Minibinder variants against a Capnocytophaga META domain-containing protein

The target was a META domain-containing protein from Capnocytophaga.

Target sequence: MNKIKLTLFVLSAIFMQSCANQSTAKKEEATPQAETTTNKLPNPQLEGQWTILHIKGVKLVKNTHSIYMKVDLQKKTISGSDSCNNYTGMITTVTDSELVFSPVASTLRLCPEVEYDGAFHTALQETVSYKIEQDNLHLFNKEGEEVLTFLKKNEK

Starting binder: SLREQIEEVERELERKQRKLFRLFRKAQVATQFVQEEVRMNGPGAEESRRLRRELPPFLGRIEREIMKTIREMIRLMRELDRLEEELARQ

Modelled complex:
């Protein structure tokens, strides 16, 4: 890696902070079509606790993360830890294949050395669908890309 | 060896660069959490008011970590310059 590329990058980072109050208003309403009578029921295996394996195809380094998601289908909620903060949210859509979350509420702690908390939340908010294969939960964005992979936590 | 020392400094610079990106992402995600809470529940809601009070000092802590990380990277770049000059004299 050349020091010239690093020097330019560092300088841009400093100045971008000063100008960072941009509007983040990014569209808008998805008009969900009415899901009428033939409801496709959620896979009951969604219920329970899920431990992270991959975020956007990157296998998380073992022993340094404790990201998990607890799904409650009766309450239509998710909750868990991003290894730094606790979070909670609602499930706004769930069928046999669709899974959409509300924005989550989270505590605001700074853990400077925690690597994946931001990436996890970004991937969670991009999620529109899911697939369960054995004890693996796969979440996908609207482009069909897998953004999160979890392993089911067994009850012992 | 001098090459091994150069490679170690380069690896440390890469680690600091990745930390810098994470710090920016943490700021972005936290800002989005607060903005969405205000949009969903209104600015007068108790949680919205609380989060809007808490966000600026949180971003301030991130800013200090960013500046600390940048100073560490500048130190490493100076060390890299020194090692490369030494190598070039061999």
């Amino acid at each position: 890696m050349n020091k010239i590329k690093l020097t330019l990058f560092v300088l841009s980072a400093i100045f971008m902070q000063s100008c960072a109050n941009q509007s983040t208003a990014k569209k808008e309403e998805a008009t969900p079509q009415a899901e009428t009578t033939t409801n496709k029921l959620p896979n009951p295996q969604l219920e329970g606790q899920w431990t992270i394996l991959h975020i956007k195809g990157v296998k998380l380094v073992k022993n340094t993360h404790s990201i998990y998601m607890k799904v409650d289908l009766q309450k239509k909620t998710i909750s868990g830890s991003d290894s730094c903060n606790n979070y909670t949210g609602m499930i706004t859509t769930v069928t046999d294949s669709e899974l959409v979350f509300s924005p989550v509420a989270s505590t605001l702690r700074l853990c400077p050395e925690v690597e994946y908390d931001g990436a996890f939340h970004t991937a969670l908010q991009e999620t529109v669908s899911y697939k369960i294969e054995q004890d693996n939960l796969h979440l996908f964005n609207k482009e069909g890309e897998e953004v999160l992979t979890f392993l089911k936590k067994n009850e012992k | 060896s001098l090459r091994e020392q150069i490679e170690e400094v380069e690896r440390e610079l890469e680690r600091k660069q990745r930390k810098l990106f994470r710090l920016f992402r943490k700021a972005q995600v936290a800002t989005q959490f607060v903005q969405e809470e205000v949009r969903m529940n209104g600015p007068g809601a108790e949680e919205s008011r609380r989060l809007r009070r808490e966000l600026p000092p949180f971003l301030g802590r991130i800013e200090r970590e960013i500046m600390k990380t940048i100073r560490e990277m500048i130190r490493l770049m100076r060390e890299l310059d020194r090692l490369e000059e030494e190598l070039a004299r061999q």

All structures and binding outcomes here were predicted by computer, and none was measured.

The first mutant, R22E with F33Y, was predicted to be deleterious relative to the starting binder. The edits reversed a charge and added a ring hydroxyl on binder helix 1. Neither design could be placed reliably on the target, so no contacts explained the result.

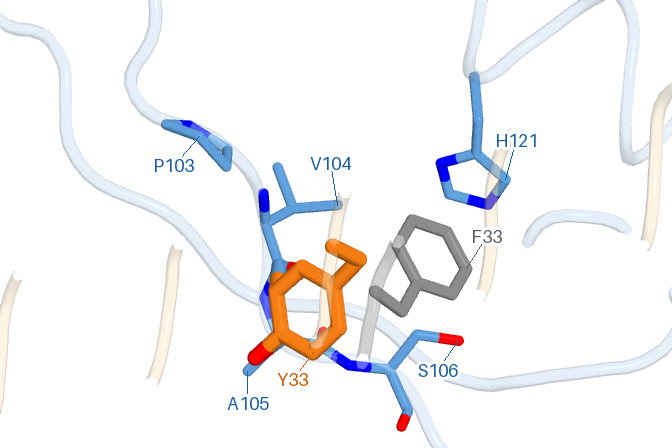
F33Y, with the old side chain in gray, the new one in orange and target Pro103 to Ser106 and His121 in blue. Only one of the repeated predictions is pictured each time, with dashes for its possible hydrogen bonds; the text follows the consensus of the predictions, so the two can differ.

Pairing R22L with E54Q was also predicted to be deleterious. Each helix lost a charge, through a hydrophobic leucine on helix 1 and a neutral amide on helix 2. The binding mode remained uncertain.

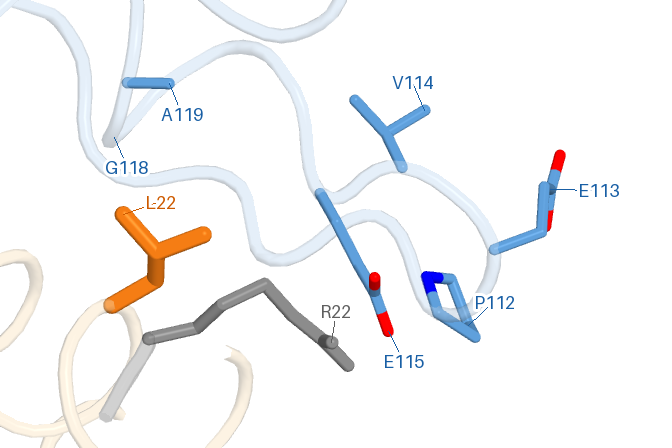
R22L with target Pro112 to Glu115, Gly118 and Ala119.

The prediction for E10D, E14S and K19I together was deleterious. These edits shortened one acid on helix 1, replaced another with serine and made a lysine site hydrophobic, without producing a trustworthy complex.

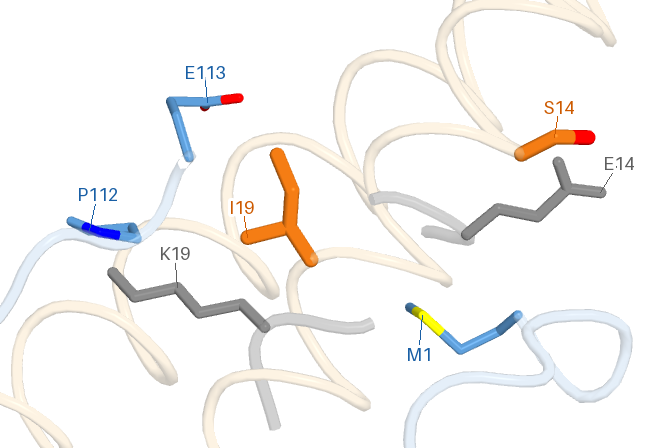
K19I and E14S with target Met1, Pro112 and Glu113.

F33Q alone was predicted to be deleterious. A flexible amide replaced the aromatic ring on helix 1, but with no settled position for the binder, the reason was unclear.

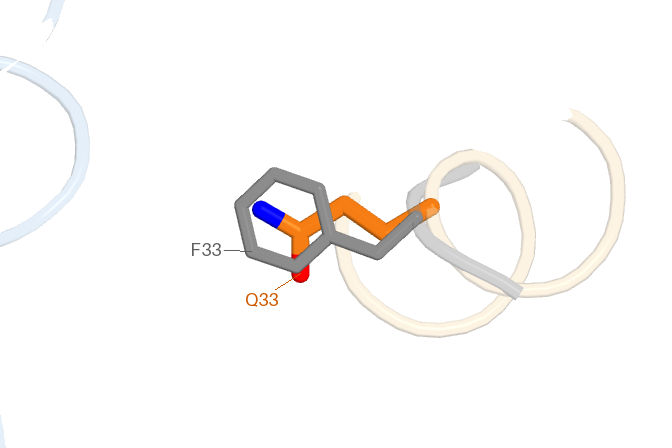
F33Q, with the old binder overlaid on the new pose and no target residue near enough to draw.

A mutant carrying V29G, E54N and M73R was predicted to be deleterious. Glycine on helix 1 and asparagine on helix 2 are both poor helix formers and may have weakened the fold, while arginine put a charge in place of a hydrophobic methionine. There were no dependable contacts to interpret.

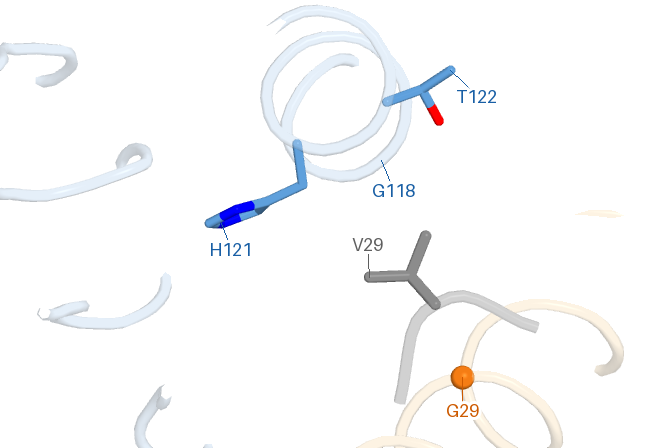
V29G with target Gly118, His121 and Thr122.

For R22Y with F33H, the prediction was again deleterious. Helix 1 exchanged a positive charge for an aromatic ring and phenylalanine for a smaller, polar ring. The placement stayed unresolved, and the starting binder remained the current lead.

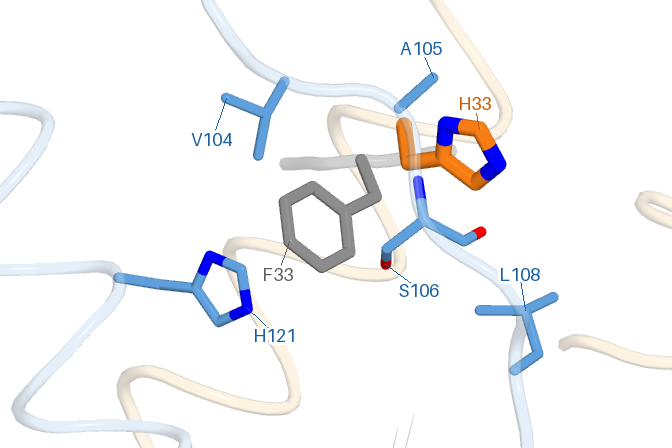
F33H with target Val104 to Ser106, Leu108 and His121.

E36A with M77E was predicted to be beneficial, and this mutant became the current lead. The binder now had a well-defined position, with its Ala36 on helix 1 against target Pro103 and its Glu77 on helix 2 against target Leu6. A small nonpolar residue plausibly suited the proline ring better than an acid, and the new glutamate may have complemented nearby target Lys3. Neither edit was tested alone.

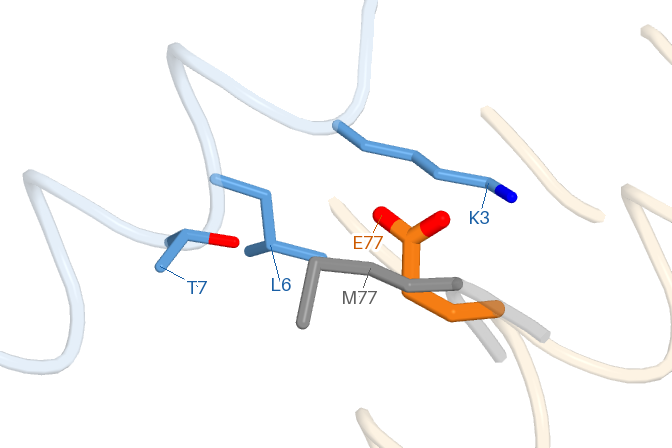
M77E with target Lys3, Leu6 and Thr7.

Adding F24L and I70L was predicted to be beneficial, and both were carried forward. On helix 1, binder Phe24 had rested against target Met16 and Gln17, whereas Leu24 hydrogen-bonded through its backbone to that glutamine. On helix 2, binder Leu70 kept the isoleucine's contact with target Val10. The binder shifted, and its own Gln17 left target Phe9. Less bulk at position 24 may have allowed a better seating, but the two effects could not be separated.

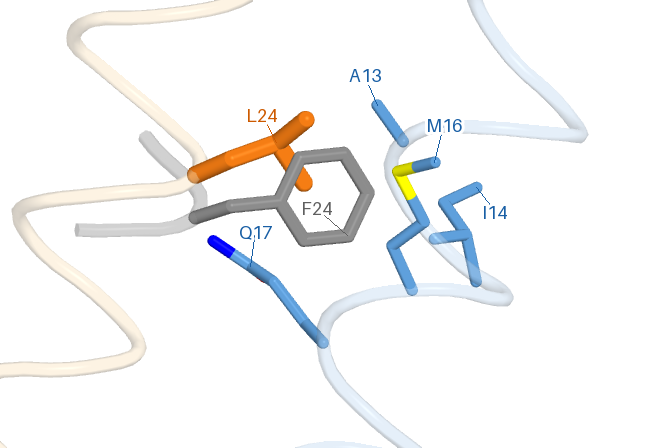
F24L with target Ala13, Ile14, Met16 and Gln17.

The single edit I62V was predicted to be beneficial and joined the current lead. Both side chains, on helix 2, lay against target Leu110. With valine the binder moved, bringing its Leu51 onto target Leu108 and its Leu70 onto target Thr7 and Leu11, while its Leu23 drew back from target Pro112. Removing one carbon may have let helix 2 settle more fully against these largely nonpolar surfaces.

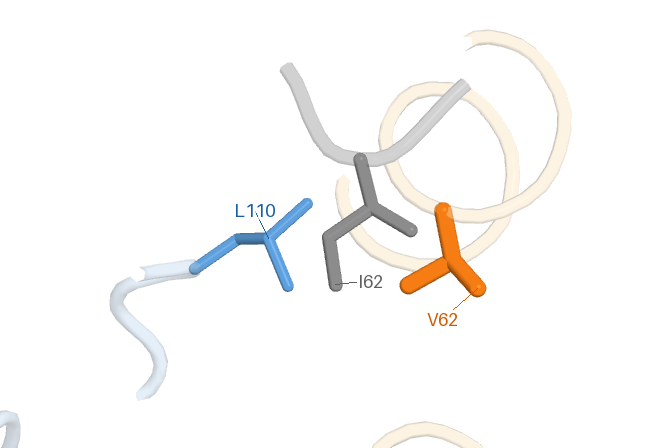
I62V with target Leu110.

R25E was predicted to be neutral and was not kept. Like the arginine, binder Glu25 on helix 1 sat against target Gly118 and Ala119 and hydrogen-bonded to target Thr122. A long polar side chain of either charge appeared to serve here.

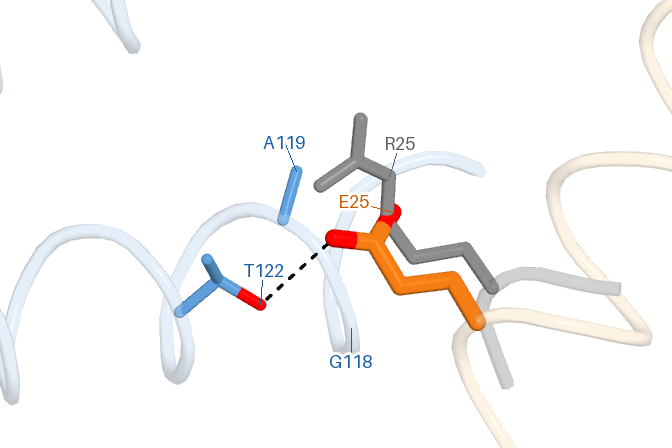
R25E with target Gly118, Ala119 and Thr122.

Together, F33M, L55M and V62I were predicted to be strongly deleterious. Binder Phe33 had nestled among target Val104, Ser106 and His121, but Met33 found no lasting partner, and the binder adopted a different pose. On helix 2, the faint contact of position 55 moved from target Leu108 to Leu110, while position 62 switched from target Leu110 to Leu108. Losing the ring's packing may have unseated the binder, although the mutant also undid the favorable valine edit.

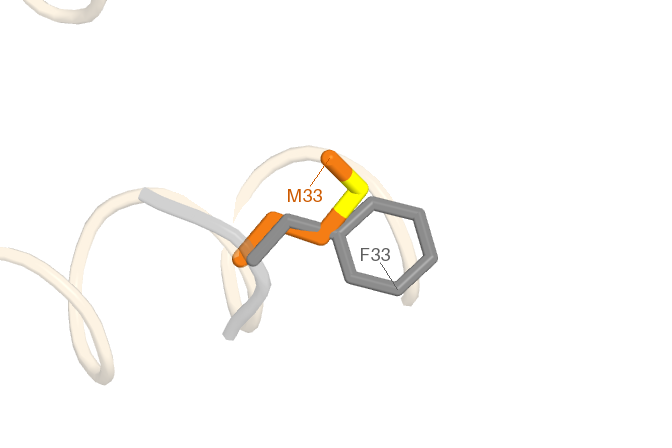
F33M, with the old binder overlaid on the new pose and no target residue near enough to draw.

The prediction for L23F was neutral, leaving the current lead unchanged. Binder Leu23 on helix 1 had only grazed target Pro112, and phenylalanine made fuller contact, as aromatic rings often do with proline. Binder Glu77 lost its contact with target Lys3, however, which may have offset the gain.

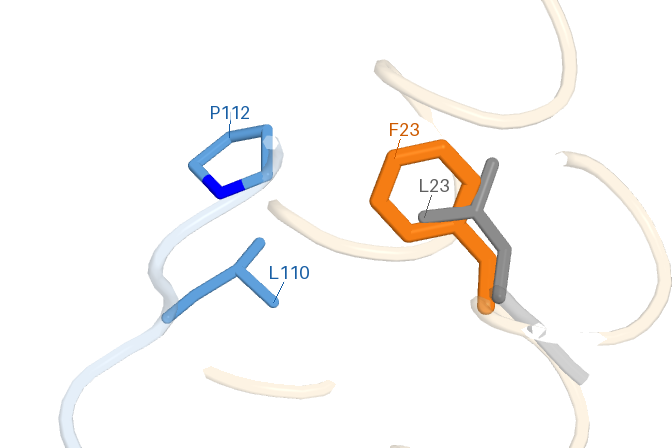
L23F with target Leu110 and Pro112.

On its own, R22Y was predicted to be strongly deleterious. Binder Arg22 on helix 1 had lain against target Glu115, and with tyrosine the binder could no longer be placed reliably. This stretch of the target also carries Glu113 and Asp117, so a flexible, positive side chain probably suited it much better than a neutral ring. That reading fitted the earlier mutants with glutamate, leucine or tyrosine here, though each had a second edit.

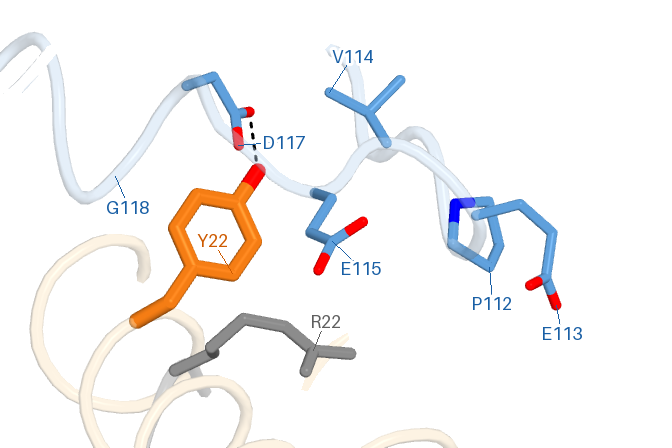
R22Y with target Pro112 to Glu115, Asp117 and Gly118.

V62A was predicted to be deleterious. Alanine hardly reached target Leu110, which valine had pressed against. The binder shifted so that its Lys26 met that leucine, while its Leu70 and Glu77 left target Thr7 and Lys3, respectively. Taken with I62V, this suggested a narrow size preference, with isoleucine too large and alanine too small.

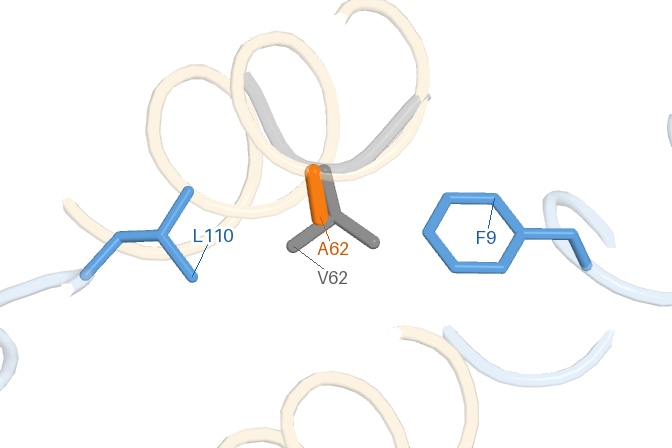
V62A with target Phe9 and Leu110, the old binder overlaid on the new pose.

M40Q, predicted to be neutral, was not carried forward. Binder Met40 on helix 1 had only brushed target Pro103, and glutamine made no persistent contact, so there was probably little to lose. Elsewhere, target Thr7 gained a hydrogen bond from binder Glu77 and lost its contact with binder Leu70.

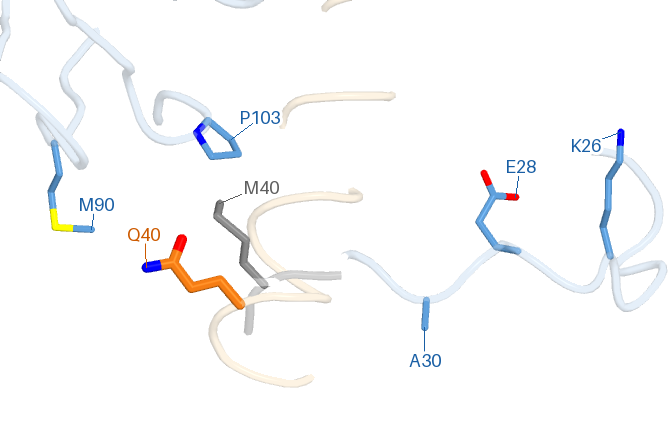
M40Q with target Lys26, Glu28, Ala30, Met90 and Pro103.

For K19N, the predicted effect was deleterious. Binder Lys19 on helix 1 had run alongside target Pro112 and formed a salt bridge with target Glu113. The shorter, uncharged asparagine lost the bridge and scarcely touched the proline, a likely cause of the decline. The binder also shifted, parting its Leu70 from target Thr7 and its Glu77 from target Lys3.

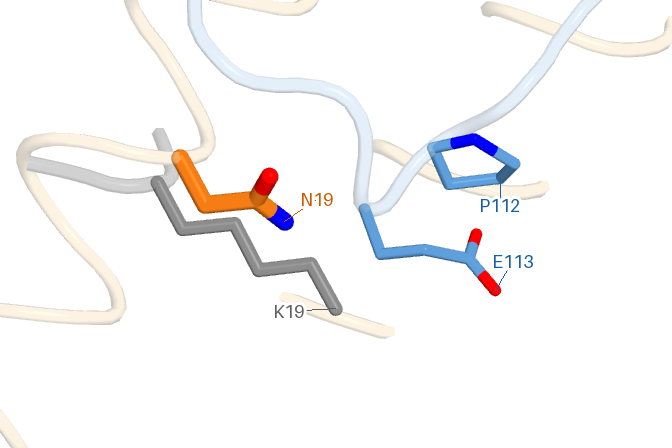
K19N with target Pro112 and Glu113.

The combination of F33Q, E37I and L70I was predicted to be beneficial and became the current lead. On helix 1, binder Gln33 replaced the ring's packing with hydrogen bonds to target Ser106 and His121. One turn along, binder Glu37 had lacked a steady partner, but Ile37 covered the nonpolar target residues Pro103, Val104 and Ala105. On helix 2, binder Ile70 only skimmed target Val10 and Ile14, giving up the leucine's contacts with target Thr7 and Leu11. As the binder shifted, its Leu23 returned to target Pro112, its Arg61 hydrogen-bonded to the backbone of target Leu108, and its Arg25 lost the hydrogen bond to target Thr122.

Since F33Q alone had been predicted to be deleterious in the starting binder, glutamine may be useful only when other contacts hold it beside its partners. No mutant isolated which of the three edits supplied the gain.

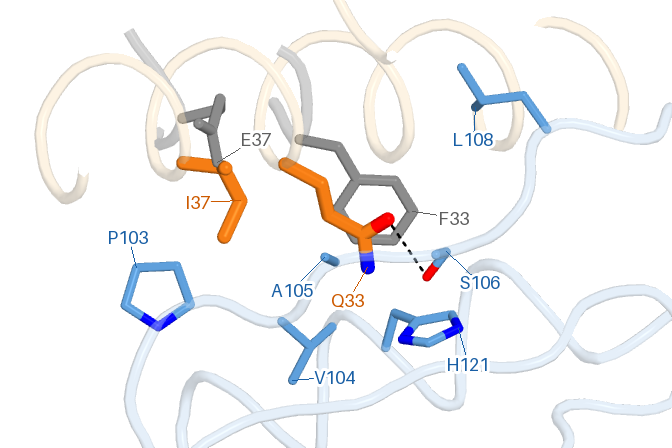
F33Q and E37I with target Pro103 to Ser106, Leu108 and His121.

This mutant was the best design overall, with a confidently modelled interface and far better predicted binding than the start. It carried F24L, F33Q, E36A, E37I, I62V and M77E, with position 70 back at its original isoleucine.

Final binder: SLREQIEEVERELERKQRKLFRLLRKAQVATQQVQAIVRMNGPGAEESRRLRRELPPFLGRVEREIMKTIREMIRLERELDRLEEELARQ

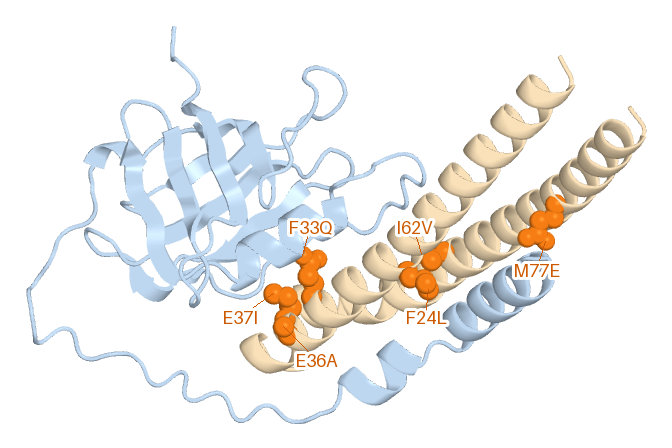
The final complex, with the target in pale blue, the binder in pale orange and side chains that differ from the start as orange spheres.

Overall, the predictions favored nonpolar side chains of fitting size along the target's loop from Pro103 to Pro112. Binder Ala36 and Ile37 met the target around Pro103, binder Phe58 spanned target Leu108 to Leu110, and binder Val62 sat on target Leu110. At binder position 33, facing target Ser106 and His121, a packing phenylalanine or a hydrogen-bonding glutamine could serve, the latter favored only in combination with other edits.

Toward the target's acidic stretch, the predictions favored long, positive side chains. Binder Arg22 lay beside target Glu115, and binder Lys26, never varied, bridged to target Asp117 and hydrogen-bonded to the backbone of target Cys111 and Val114. Binder Lys19 was preferred to asparagine, although its salt bridge was not among the final contacts. At the target's N-terminal helix, hydrophobic binder Leu20 and Ile66 met target Val10 and Ile14, and acidic binder Glu77 and Asp81 met target Lys3.

Binder positions 23, 25 and 40 tolerated the edits tried. The predictions argued against removing the positive charge at 19 or 22, against going larger or smaller than valine at 62 and, less certainly, against methionine at 33.